A site built mostly of helices asks a binder to cover a long, uneven surface, where greasy side chains lie among charged and polar ones. Hydrophobic groups need to be shielded from water, while any polar group that becomes buried needs a partner. The target here is a WXG100 family type VII secretion target from Paenibacillus, and the binder is a 90-residue minibinder. None of these binders has been made or tested: all structures and effects on binding are computed.

Target sequence: MPIRPDVGKLQSIASKLRSNSNKLENERSSINSNVQSMIWKGRVYQHFMDDFRDTTQRMRTTANDMEQFARRLEALANQFKQEDLEEERRERERQERERQERERQRAAAAAATAAAKKK

Starting binder: MSDKKKKKVNELLDKLEKELDAAGDPKTLDDAPKEFVDDMYEAEGDSDDDKYPPKSFRKVVRRVRRLLKKYSFLEAIMEFLEFILEILSS

This is the structural model for those sequences.
Amino acid sequence: MPIRPDVGKLQSIASKLRSNSNKLENERSSINSNVQSMIWKGRVYQHFMDDFRDTTQRMRTTANDMEQFARRLEALANQFKQEDLEEERRERERQERERQERERQRAAAAAATAAAKKK
Amino acid sequence: MSDKKKKKVNELLDKLEKELDAAGDPKTLDDAPKEFVDDMYEAEGDSDDDKYPPKSFRKVVRRVRRLLKKYSFLEAIMEFLEFILEILSS
Repeated sequence: MPIRPDVGKLQSIASKLRSNSNKLENERSSINSNVQSMIWKGRVYQHFMDDFRDTTQRMRTTANDMEQFARRLEALANQFKQEDLEEERRERERQERERQERERQRAAAAAATAAAKKK
Repeated sequence: MSDKKKKKVNELLDKLEKELDAAGDPKTLDDAPKEFVDDMYEAEGDSDDDKYPPKSFRKVVRRVRRLLKKYSFLEAIMEFLEFILEILSS
């Protein structure tokens, strides 16, 4: 029997990815508000603002990628869950066919016995 | 055959979960890095106005440093995630 990734583990990782994405975006937004409220000018401020814009854009991209990867992990977890449910249904159908085959064999044996007695 | 591959995938997922837990726990940053603050003062050296950045500037630098550290770690995690997703999707 093949070993599959644990659906719960995939869901847990997806949840943690979203939590980290939210924390990253919240911190980016808070820092951006602090920077916008500063009364500070000059070349040091301009240099800081240039680096800050680059940094926050990279963080924004990372947060978006984390959210998208979380959605992909959830889709895979759901796919594996559906495959497990389908396998369970196929097993029940196989067991039912085996039961019906046993009953058909028993009926055939009874019919053969009845036919032999008429002779 | 697939037992070795599937065991490897589960080990990678466990490692990823641990790394995400570590990334989710913000650590107290050191005081603003002296080098970064010194660079900002050096760039200001051509100006006579404010010799000292506002008090809130040090707070912002500490938060930016924390984000840069977290960003660098999360970027590595995202590359690792892309690899895991390719394995799971194949």

The binder meets the target mainly through its first and fourth helices. Every mutation below is in the binder, and each variant is built on the best design so far and compared with it.

The first variant carries V61->F in helix 4, where the valine makes no lasting contact with the target. Grafting this mutation onto the starting design is predicted to improve its grip. The phenylalanine rests against target M38, W40 and F48, so the larger ring probably reaches a hydrophobic patch that valine is too short to use. The mutation is kept.

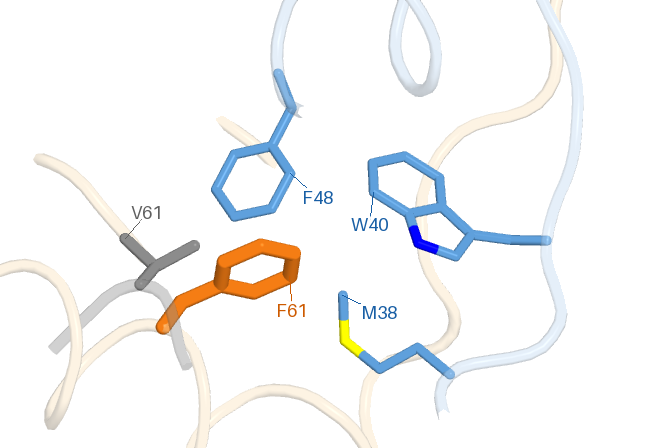
V61->F beside target M38, W40 and F48, with the old side chain in gray, the new one in orange and target residues in blue. Each close-up shows one of several predicted models, with close polar atoms joined by dashes; the text follows the consensus of the predictions, so the two can differ.

Farther along helix 4, M78->L replaces a methionine lying against target D65, M66 and F69. With this mutation, binding is expected to weaken. Leucine retains those neighbors and adds target T62, although binder L74 loses its hold on target N20 and L24. A branched side chain may fit less easily than flexible methionine, and M78 stays.

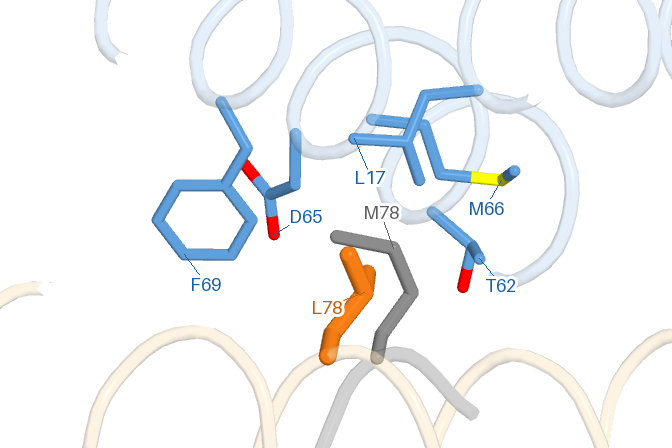
M78->L with target L17, T62, D65, M66 and F69.

R63->L, also in helix 4, exchanges an arginine that hydrogen bonds to target S30 and leans on I31. Predicted affinity goes down, and the variant cannot be placed reliably on the target. Leucine could supply a greasy surface but no hydrogen bond, which suggests that the polar tip of arginine matters. R63 is retained.

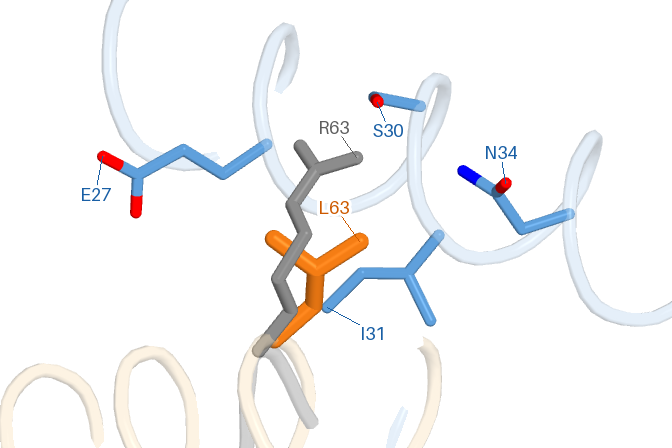
R63->L with target E27, S30, I31 and N34.

In helix 1, N10->Y changes an asparagine that only grazes target P5 and D6. Compared with the best design so far, this variant shows a loss of predicted affinity. Tyrosine lies along target I3, R4 and P5 and hydrogen bonds to the R4 backbone, but far away, binder F61 loses target M38 and W40. Local gains may come at the cost of the fit elsewhere, and the mutation is dropped.

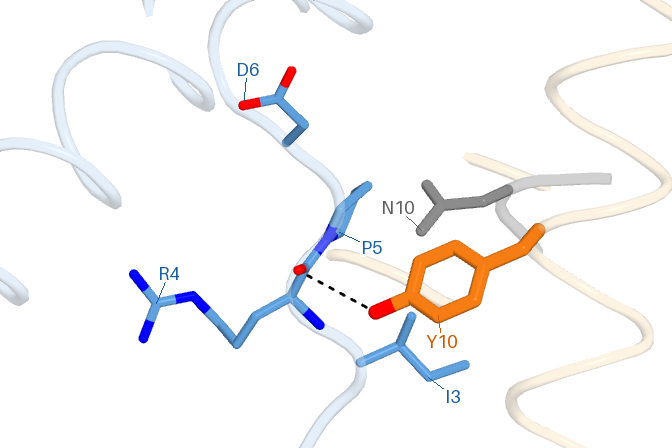
N10->Y with target I3, R4, P5 and D6.

The next variant combines L13->K in helix 1 with S89->Q at the end of helix 4. The leucine contacts target P5, K9 and I13, while the serine has no regular partner. Grafting on the pair greatly loosens the modelled grip, and no dependable binding arrangement emerges. A positive charge in a hydrophobic spot beside target K9 is a plausible cause, but the two effects cannot be separated. Both mutations are discarded.

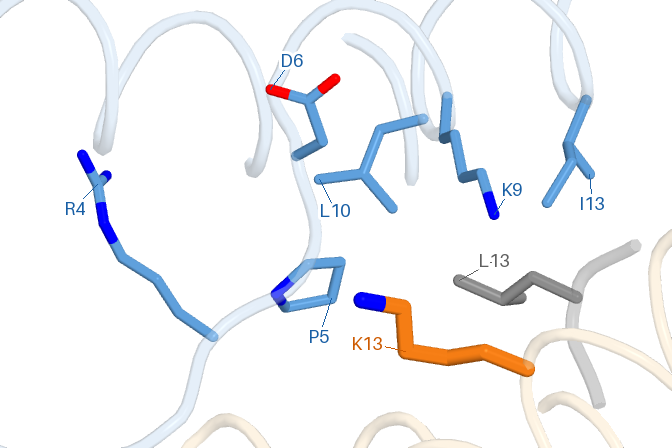
L13->K with target R4, P5, D6, K9, L10 and I13.

Near the start of helix 1, K6->N replaces a lysine that just brushes target I3 and R4. When it is introduced, binding is predicted to improve. Asparagine settles against both residues and hydrogen bonds to the R4 backbone. A short, neutral amide probably suits this exposed loop better than a long positive side chain next to an arginine. N6 is carried forward.

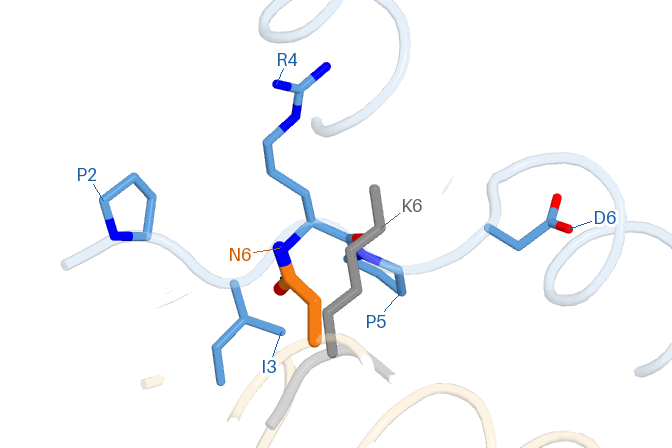
K6->N with target P2, I3, R4, P5 and D6.

L20->P alters a helix 1 leucine that sits against target K16 and L17 and makes a backbone hydrogen bond to N20. Predicted affinity falls sharply, and the variant finds no convincing position on the target. Proline lacks both the reach of leucine and the backbone NH that a helix needs, so lost packing and a distorted helix may both contribute. L20 stays.

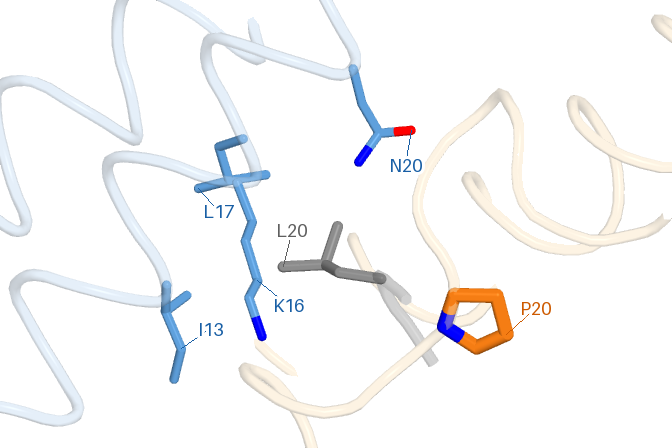
L20->P, laid onto the earlier design's pose, with target I13, K16, L17 and N20.

One turn on, G24->E adds a side chain where glycine scarcely meets target N20 and K23. Relative to the best design so far, the variant gains predicted affinity. Glutamate forms a salt bridge with target K23, and binder D3 picks up target P2 and I3, though binder N6 and L20 each lose a hydrogen bond. The new charge pair is the likeliest benefit, and glutamate also favors a helix more than glycine does. E24 is kept.

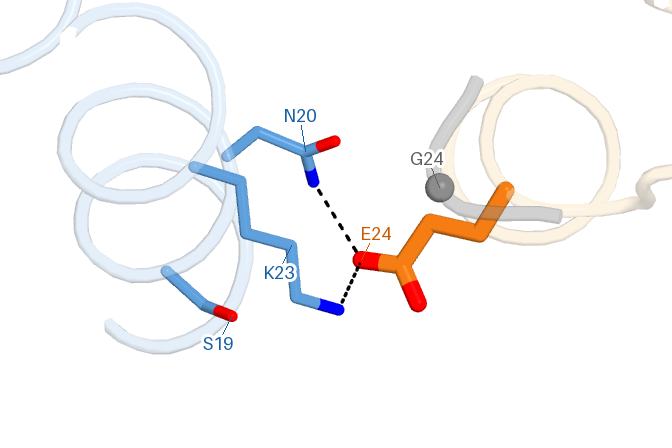
G24->E with target S19, N20 and K23.

Back in helix 4, L67->H changes a leucine nestled among target L24, E27, I31 and M59. Grafting it on loosens the predicted grip considerably. Histidine keeps E27 and M59 but loses L24 and I31. Its flat, polar ring seems a poor match for this largely hydrophobic hollow, and it is not adopted.

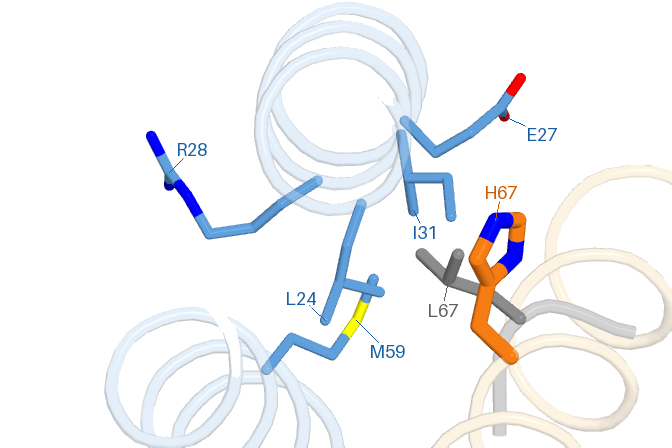
L67->H with target L24, E27, R28, I31 and M59.

L67->M replaces the same leucine, with the same neighbors. With methionine here, binding is expected to weaken. The new side chain holds target E27, I31 and M59 but, like histidine, misses L24. Hydrophobicity alone appears insufficient, and the branched shape of leucine probably matters too. L67 remains.

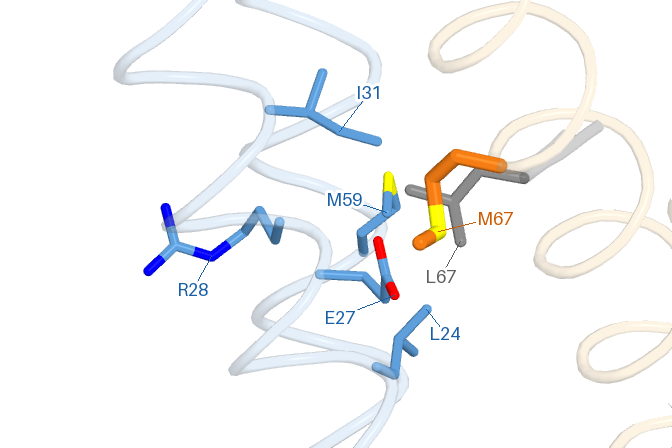
L67->M with target L24, E27, R28, I31 and M59.

Y71->D swaps a helix 4 tyrosine that lies across target R58, M59 and T62. Predicted affinity stays about level. Aspartate forms a salt bridge with R58, hydrogen bonds to T62 and still touches M59, so polar interactions may make up for the lost ring. With no clear gain, Y71 stays.

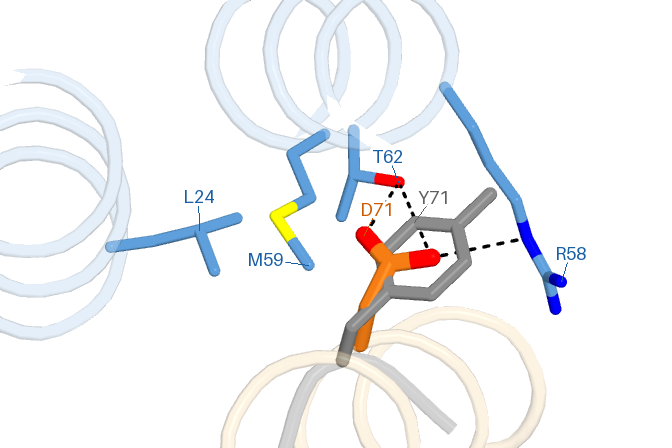
Y71->D with target L24, R58, M59 and T62.

Another variant pairs L68->I with S89->H, both in helix 4. The leucine contacts target T55 and M59, and the serine has no stable contact. Against the best design so far, the pair shows a gain in computed affinity. Isoleucine touches only T55, and histidine merely skims target L76. Elsewhere, binder D50 hydrogen bonds to the target R43 backbone, binder Y71 reaches target L24, and binder E75 meets target T62. A small shift in fit may be responsible, but neither mutation can be credited alone. Both are carried forward.

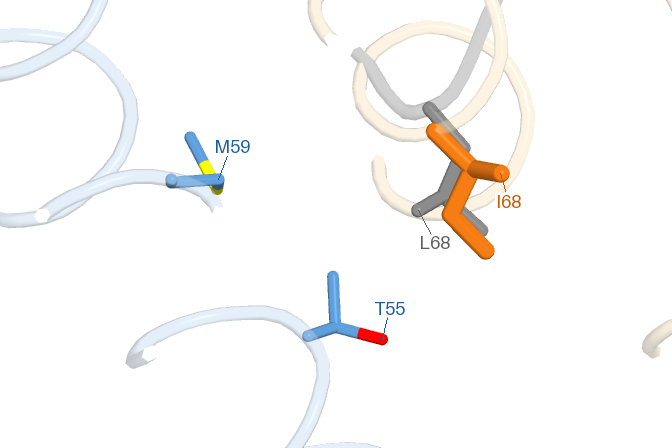
L68->I with target T55 and M59.

L20->G in helix 1 comes together with L81->I in helix 4. Binder L20 rests on target K16 and L17, and binder L81 on target F69 and L73. Grafting on both is predicted to loosen the grip severely. Glycine makes no lasting contact, whereas isoleucine keeps both partners and adds target L17. The loss at position 20 is the likelier cause, in line with the proline variant, though it is not isolated here. Neither mutation is kept.

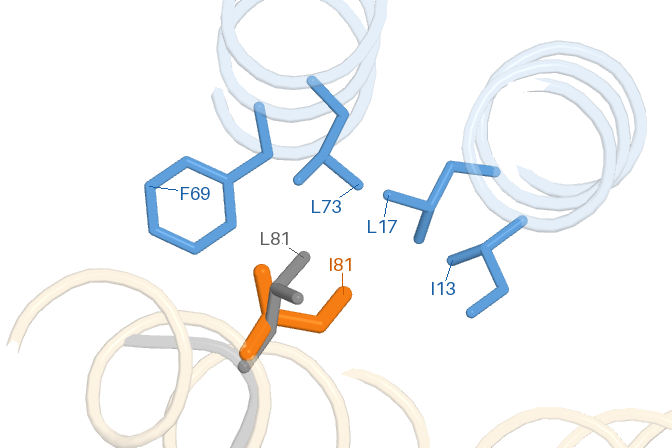
L81->I with target I13, L17, F69 and L73.

D50->V, in a binder loop, is combined with L74->Y in helix 4. The aspartate hydrogen bonds to the target R43 backbone, and the leucine touches target N20 and M66. With both introduced, binding is expected to stay about the same. Valine loses contact with the target, while tyrosine keeps both neighbors, adds target L24 and hydrogen bonds to N20. The effects could cancel, or both could be small. The pair is set aside.

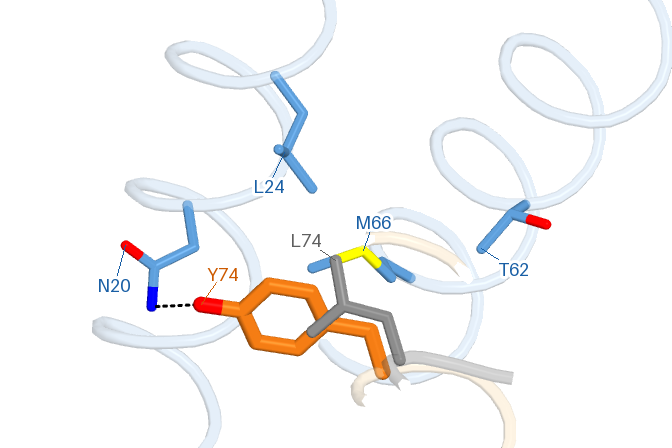
L74->Y, from the double variant, with target N20, L24, T62 and M66.

L74->Y alone replaces that leucine beside target N20 and M66 while leaving binder D50 in place. Predicted affinity is essentially flat. Tyrosine makes the same new contacts, and in both variants binder R63 loses a salt bridge to target E27, which may offset them. The comparison also suggests that D50 contributes little. L74 stays.

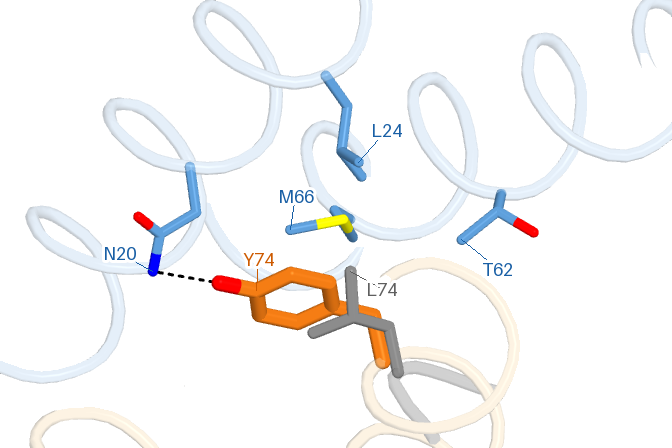
L74->Y alone, with target N20, L24, T62 and M66.

In helix 1, L13->E changes a leucine that now contacts target L10 and I13. Compared with the best design so far, the variant shows a large loss of predicted affinity. Glutamate still touches both and reaches target K9, but forms no salt bridge. Burying an unpaired charge is probably costly, which would also fit the earlier variant carrying lysine here. L13 is retained.

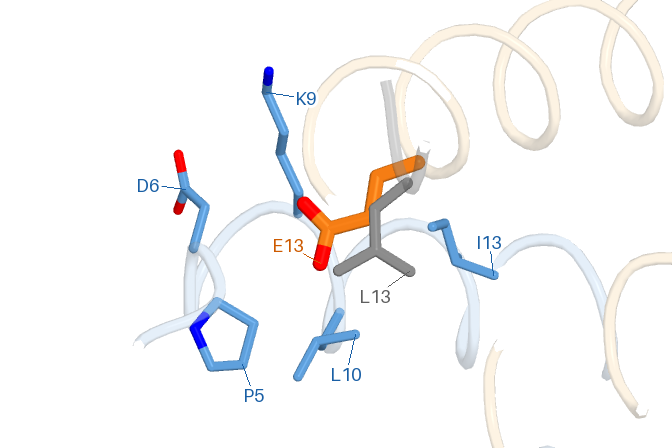
L13->E with target P5, D6, K9, L10 and I13.

N10->M replaces an asparagine that by now hydrogen bonds to the backbone of target R4 and D6 and lies against P5 and D6. Grafting it on greatly loosens the modelled grip. Methionine touches target P5, D6 and K9, but the hydrogen bonds are gone. Taken with the tyrosine variant, this suggests that the loop prefers a compact polar partner. N10 stays.

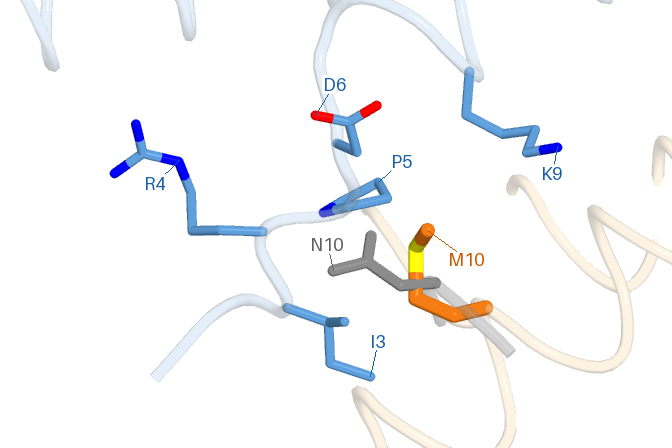
N10->M with target I3, R4, P5, D6 and K9.

The best design overall carries K6->N, G24->E, V61->F, L68->I and S89->H. It is predicted to bind far better than the starting design, and its interface is modelled with confidence.

Final binder: MSDKKNKKVNELLDKLEKELDAAEDPKTLDDAPKEFVDDMYEAEGDSDDDKYPPKSFRKVFRRVRRLIKKYSFLEAIMEFLEFILEILHS

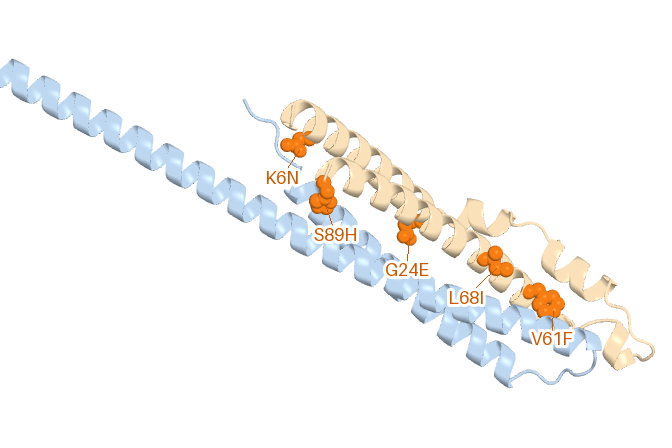
The whole final complex, with the target in pale blue, the binder in pale orange and side chains that differ from the start as orange spheres.

The predictions favor a binder with closely fitted hydrophobic side chains along both main helices. These are an aromatic ring at position 61 against target W40 and F48, leucine at 67 by target I31 and M59, and methionine at 78 against target M66 and F69. Leucine also suits position 13, beside target L10 and I13, and probably position 20, beside target K16 and L17.

Around these, the predictions favor specific polar partners: asparagines at binder positions 6 and 10 for the backbone of the target's N-terminal loop, glutamate at 24 for target K23, and arginine at 63 for target E27 and S30. Positions 71 and 74 tolerate the alternatives tried, while I68 and H89 are supported only as a pair. The changes to avoid are charge at 13, proline and probably glycine at 20, histidine or methionine at 67, leucine at 63 or 78, and bulkier, greasier side chains at 10. An added contact does not by itself raise predicted affinity, so each mutation is best judged across the whole interface.